Target, a RelE/ParE family type II toxin from Planomonospora: MARYTVFLDHEAALAASAMPDRVLKEIVSVLGTLAEDPYPGSDMLDPEGPQTERLVVGESVVMTLVINESAHEINVLGVIWTG

Starting nanobody: EVQLVESGGGVVQPGGSLRLSCVASRITSSLDLMAWYRQTPGNQRDWLATILNGVFVIYADSVKGRFTVSRDNAKNTVYLQMNSLRPEDTALYYCRDLEDGYWGQGTLVTVSS

The site combines a helical face (target Ala13 to Ala35) with a strand (target Val6 to Leu8). The nanobody's CDR2 lies along the strand and neighbouring hydrophobic residues, CDR1 meets target Lys25 and Val28, and CDR3 reaches target Asp21, Leu24 and Lys25.

All structures and binding outcomes here are computed, not measured. Numbering is sequential along each chain rather than by an antibody scheme. Every swap is made in the current lead, initially the starting nanobody, and residues are the binder's unless marked as the target's.

## Mutant 1

Problem: What happens when CDR2's Phe56 and Ile58 both become Tyr?

Solution: The mutant underperforms badly in silico, with no reliable placement. The originals cover a hydrophobic patch including target Val6 and Leu31. Burying hydroxyls or extra bulk there may be costly, though neither swap is isolated.

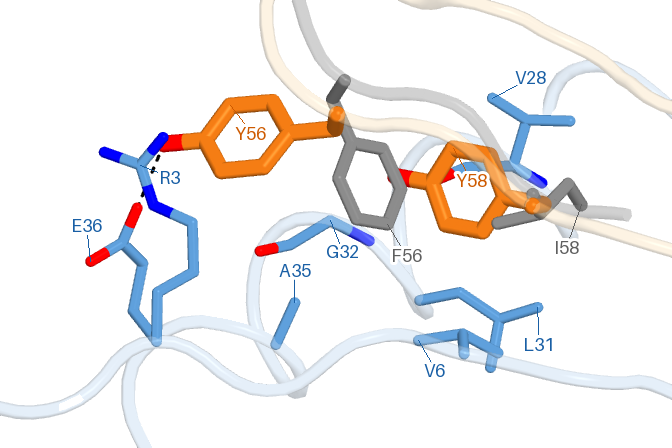
Phe56 to Tyr and Ile58 to Tyr near target Val6, Val28 and Leu31, with old side chains gray, new ones orange and target residues blue. Throughout, dashed lines are the polar contacts of just the one model drawn; only those that persist from model to model count as bonds in the text.

## Mutant 2

Problem: How does Leu33 to Tyr, in CDR1, fare?

Solution: It underperforms heavily in silico. Leu33 rests against target Lys25 and Val28, while the mutant cannot be placed dependably. The ring may fit poorly among its present neighbours.

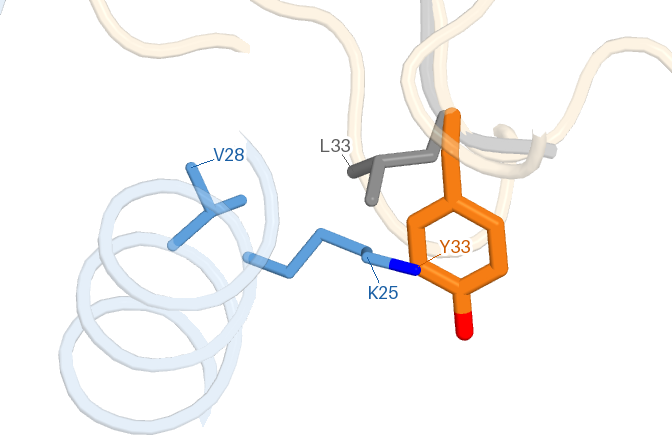
Leu33 to Tyr, overlaid on the earlier pose, beside target Lys25 and Val28.

## Mutant 3

Problem: What does Leu98 to Phe do in CDR3?

Solution: In silico, it underperforms by a wide margin. Leu98 touches target Asp21 and Leu24; with Phe, the binding mode is uncertain. A rigid ring may be too bulky here.

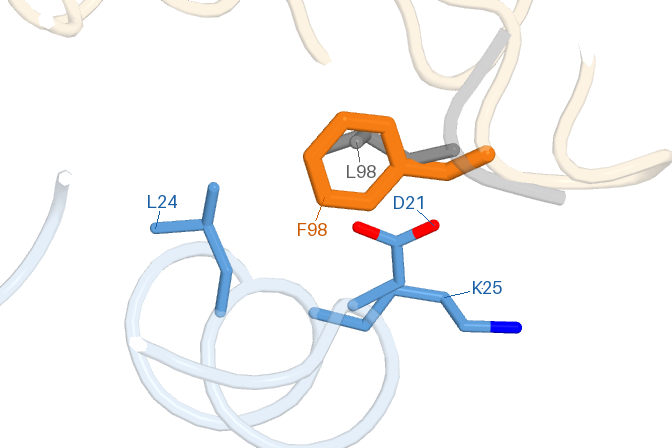
Leu98 to Phe, overlaid on the earlier pose, near target Asp21, Leu24 and Lys25.

## Mutant 4

Problem: And Leu98 to Tyr?

Solution: This also underperforms badly in silico, without a trustworthy pose. A hydroxyl could hydrogen-bond to target Asp21, but both aromatics faring poorly suggests a problem of shape.

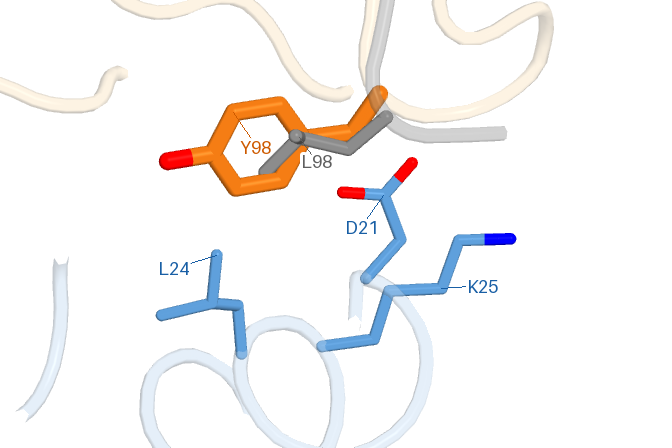
Leu98 to Tyr near target Asp21, Leu24 and Lys25.

## Mutant 5

Problem: What follows from combining Leu33 to Phe, Leu52 to Phe, Val55 to Leu and Leu98 to Tyr across the CDRs?

Solution: The combination underperforms severely in silico and has no settled pose. Tyr98 is already damaging alone, so little can be inferred about the rest, including replacing Leu52 beside target Val28.

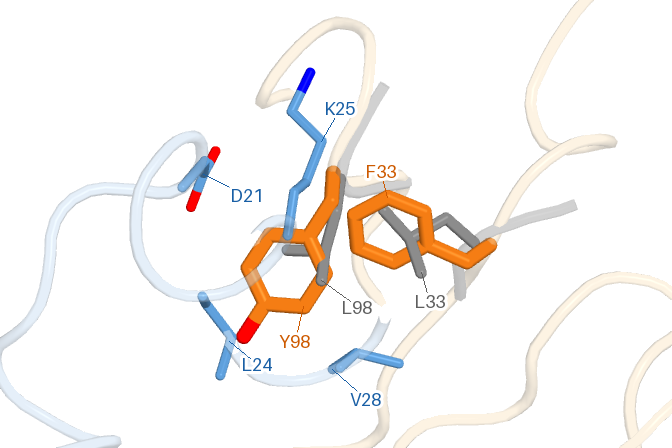
Leu33 to Phe and Leu98 to Tyr, overlaid on the earlier pose, near target Asp21, Leu24, Lys25 and Val28.

## Mutant 6

Problem: How does CDR3's Glu99 to Asp compare?

Solution: It outperforms in silico and becomes the current lead. Both acids form a salt bridge with target Lys25. The shorter Asp may hold it with less flexibility to give up.

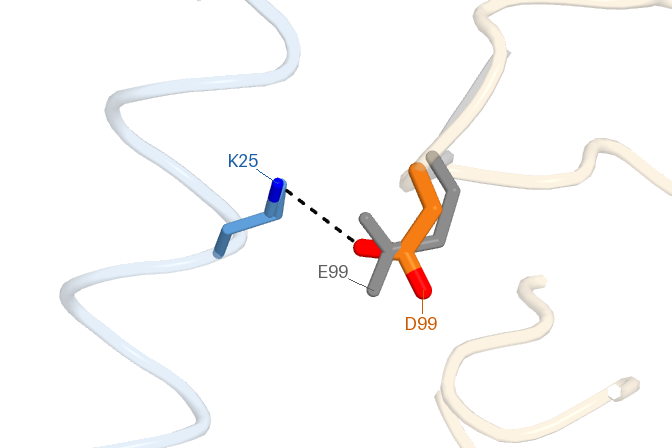
Glu99 to Asp beside target Lys25.

## Mutant 7

Problem: What about Leu52 to Ile in CDR2 with Arg96 to Tyr in CDR3?

Solution: The pair underperforms sharply in silico and cannot be placed reliably. Tyr cannot reproduce Arg96's salt bridge to target Asp21, a plausible cause, though Ile52 may also fit differently against target Val28.

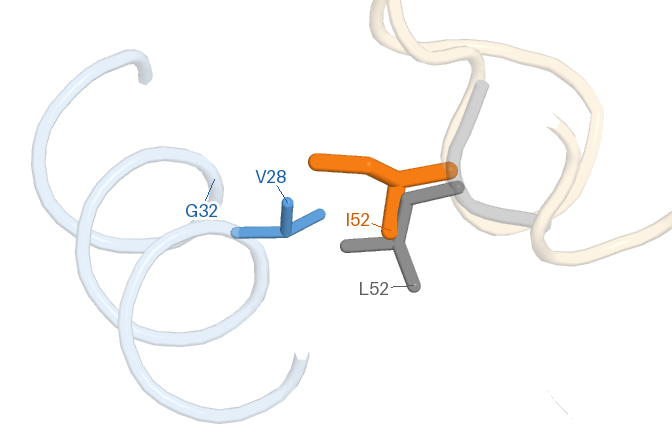
Leu52 to Ile near target Val28 and Gly32.

## Mutant 8

Problem: How do Leu31 to Gly in CDR1 and Leu52 to Asp in CDR2 fare together?

Solution: They outperform in silico, and both carry forward. Position 31 has no lasting target contact either way. Position 52 leaves target Val28 and only grazes target Arg3, while Phe56 gains contact with target Val28 and Leu33 loses it. The loops may settle differently, but neither swap can claim sole credit.

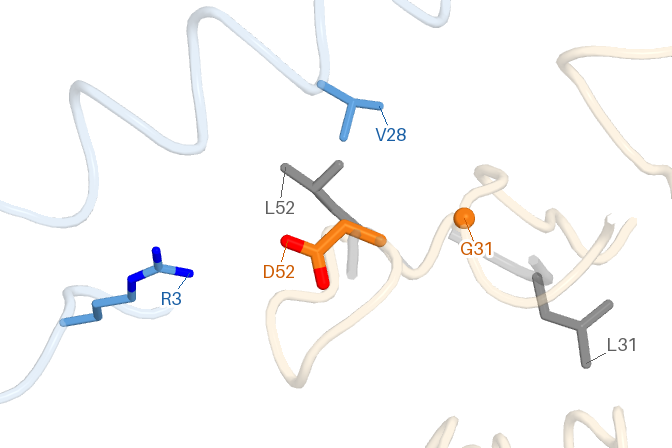
Leu52 to Asp and Leu31 to Gly, with target Arg3 and Val28.

## Mutant 9

Problem: What results from Ser29 to Ile and Leu33 to Tyr in CDR1, plus Asn53 to Ser and Ile58 to Val in CDR2?

Solution: This set outperforms in silico and becomes the current lead. Tyr33 keeps target Lys25 and regains target Val28, Val58 retains Ile's partners, and positions 29 and 53 stay off the target. Framework Trp47 now reaches target Leu24, and Asp99 nestles against target Lys25. Tyr33 does poorly in mutant 2, so its effect apparently depends on other swaps.

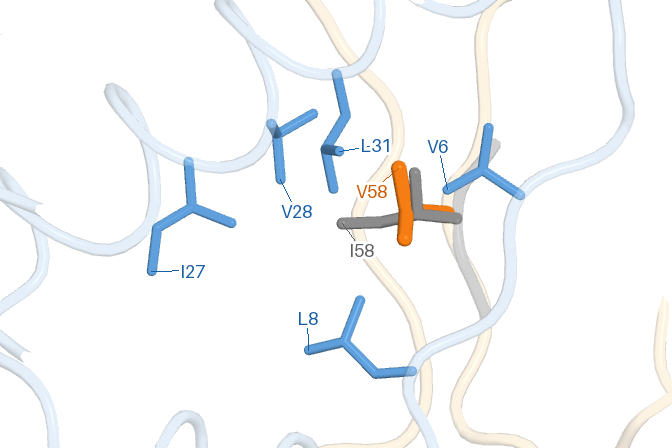
Ile58 to Val near target Val6, Val28 and Leu31.

## Mutant 10

Problem: What is the effect of Leu98 to Val?

Solution: It ties the current lead in silico and is not kept. Val touches target Asp21 but gives up target Leu24 and Lys25, while Tyr33 picks up target Ser29. Leucine's longer reach seems dispensable.

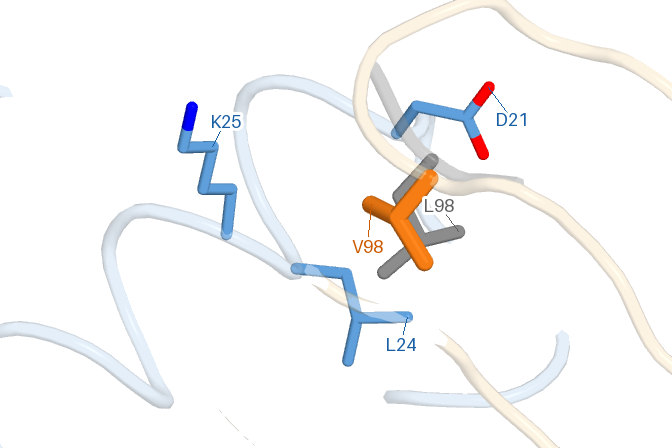
Leu98 to Val near target Asp21, Leu24 and Lys25.

## Mutant 11

Problem: What happens with Val55 to Ile in CDR2 and Asp99 to Lys in CDR3?

Solution: The mutant runs about level in silico, so the current lead stays. Position 55 remains off the target, and Lys99 loses the salt bridge to target Lys25. That bridge appears optional here, leaving the gain in mutant 6 only tentatively explained.

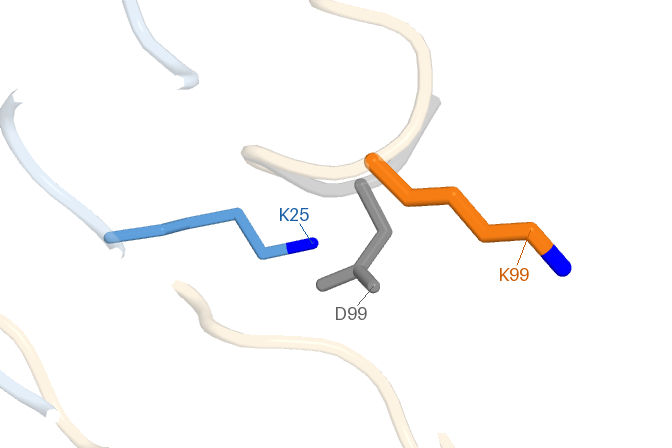
Asp99 to Lys with target Lys25.

## Mutant 12

Problem: How do Tyr33 to Phe and Val58 to Ile compare?

Solution: They match the current lead in silico and are not adopted. Both positions keep their partners, although Phe56 slips off target Arg3. Neither the hydroxyl at 33 nor the smaller residue at 58 looks essential.

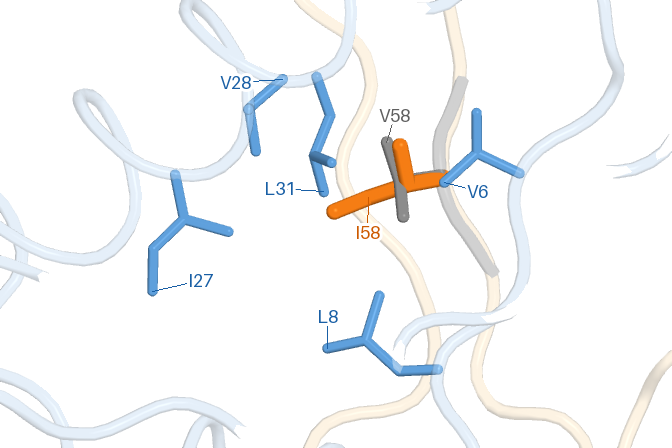
Val58 to Ile near target Val6, Val28 and Leu31.

## Mutant 13

Problem: What do Thr50 to Tyr and Val55 to Ala do in CDR2?

Solution: Together they underperform greatly in silico. Tyr50 keeps target Val28 and adds target Leu24, but Trp47 loses target Ala16 and Leu24, and Val58 loses target Val28. Since position 55 stays off the target, crowding by the ring is the likelier cause.

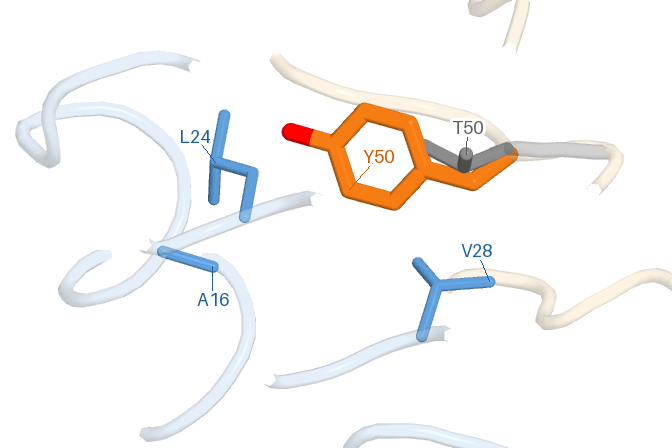
Thr50 to Tyr near target Ala16, Leu24 and Val28.

## Mutant 14

Problem: How does CDR3 respond to Arg96 to His with Leu98 to Arg?

Solution: The mutant underperforms in silico. His96 hydrogen-bonds to target Asp21 and Arg98 takes over the salt bridge, but Trp47 loses target Ala16 and Leu24. Relocating the charge may shift the binder at the expense of hydrophobic contact.

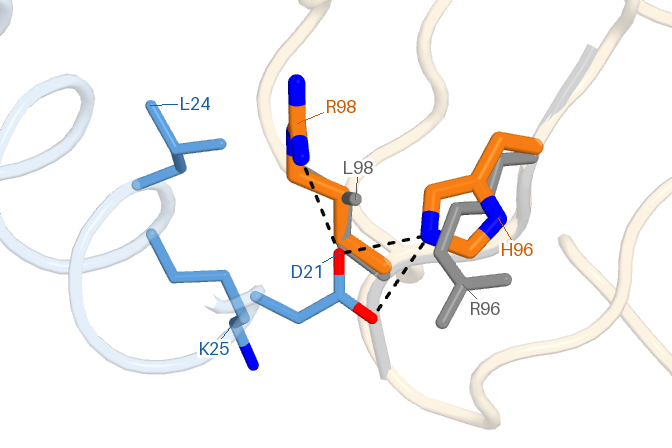
Leu98 to Arg and Arg96 to His near target Asp21, Leu24 and Lys25.

## Mutant 15

Problem: What about Tyr59 to Leu in CDR2 with Leu98 to Asn in CDR3?

Solution: Little changes in silico, and the current lead stands. Leu59 still touches target Phe7 and keeps the backbone hydrogen bonds to target Val6 and Leu8, which need no ring. Asn98 trades contact with target Leu24 for a hydrogen bond to target Asp21.

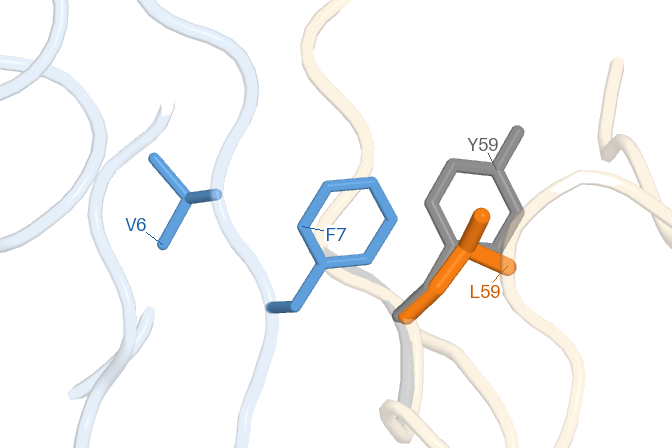
Tyr59 to Leu beside target Val6 and Phe7.

## Mutant 16

Problem: What comes of Thr50 to Ile, Phe56 to Leu and Tyr59 to Ile in CDR2, plus Leu98 to Met in CDR3?

Solution: In silico, the set underperforms by far. Ile50 and Met98 keep their partners, but Leu56 loses target Arg3, Val6, Leu31 and Ala35, and Ile59 loses the backbone bond to target Val6. A loosened CDR2 is the probable cause, though no swap is isolated.

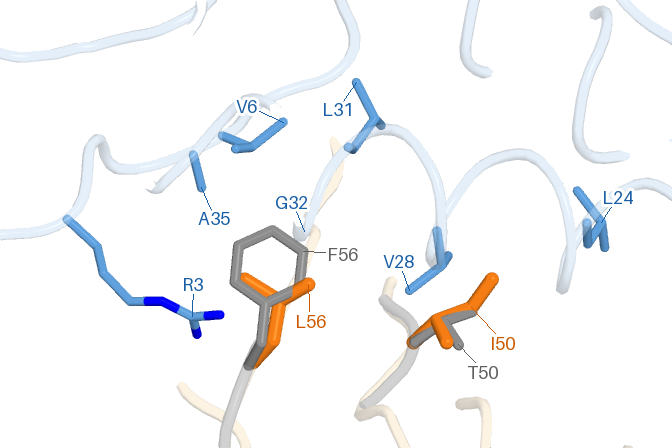
Phe56 to Leu and Thr50 to Ile near target Val6, Val28, Leu31 and Ala35.

## Mutant 17

Problem: How do Thr50 to Lys in CDR2 and Arg96 to Pro in CDR3 fare?

Solution: They underperform drastically in silico, leaving no credible pose. Lys puts a charge where Thr meets hydrophobic target Val28, while Pro removes the salt bridge to target Asp21 and constrains the backbone. Either could be responsible.

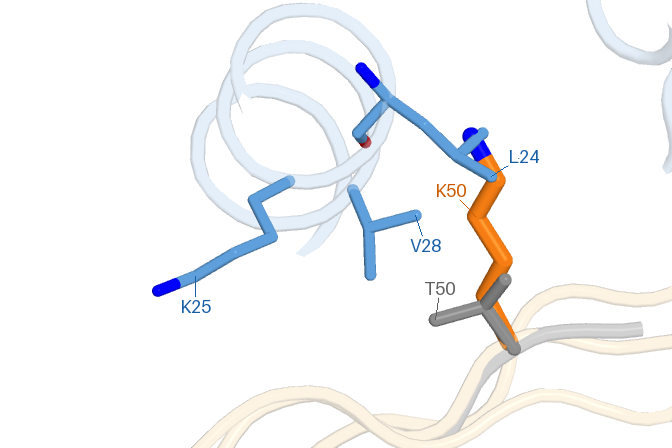
Thr50 to Lys, overlaid on the earlier pose, near target Leu24, Lys25 and Val28.

## What the target favors

Mutant 9, which inherits the swaps of mutants 6 and 8, is the best design overall. It far outperforms the start in silico, with a confidently predicted interface.

Final sequence: EVQLVESGGGVVQPGGSLRLSCVASRITISGDYMAWYRQTPGNQRDWLATIDSGVFVVYADSVKGRFTVSRDNAKNTVYLQMNSLRPEDTALYYCRDLDDGYWGQGTLVTVSS

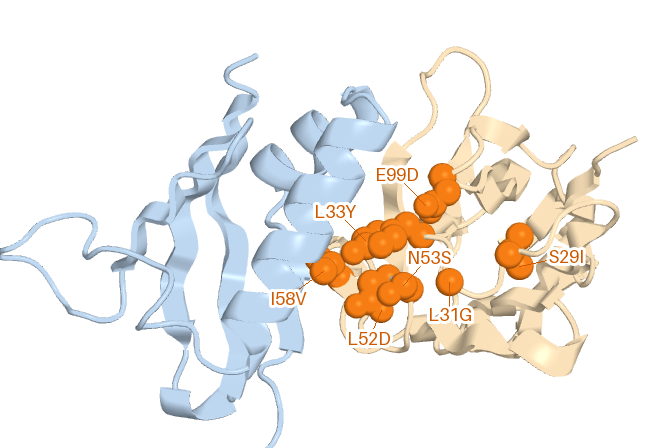
The final complex, with the target pale blue, the binder pale orange and side chains that differ from the start as orange spheres.

The predictions favor hydrophobic coverage of target Val6, Val28 and Leu31 by Phe56 and Val or Ile at 58, with Trp47 against the helical face and compact Thr at 50. Backbone hydrogen bonds from positions 59 and 61 secure the target strand, with Tyr or Leu serving at 59. Arg96 pairs with target Asp21, and Lys64 with target Glu73, although Trp47, Asp61 and Lys64 are never varied.

Tyr or Phe suits position 33 only in the later background. Position 98 accepts Leu, Val or Asn, and Asp is preferred to Glu at 99, though its salt bridge seems dispensable.

The predictions most clearly discourage aromatics at 98. Enlarging Thr50 or replacing Phe56 or Arg96 also looks risky, though that evidence comes only from combined swaps.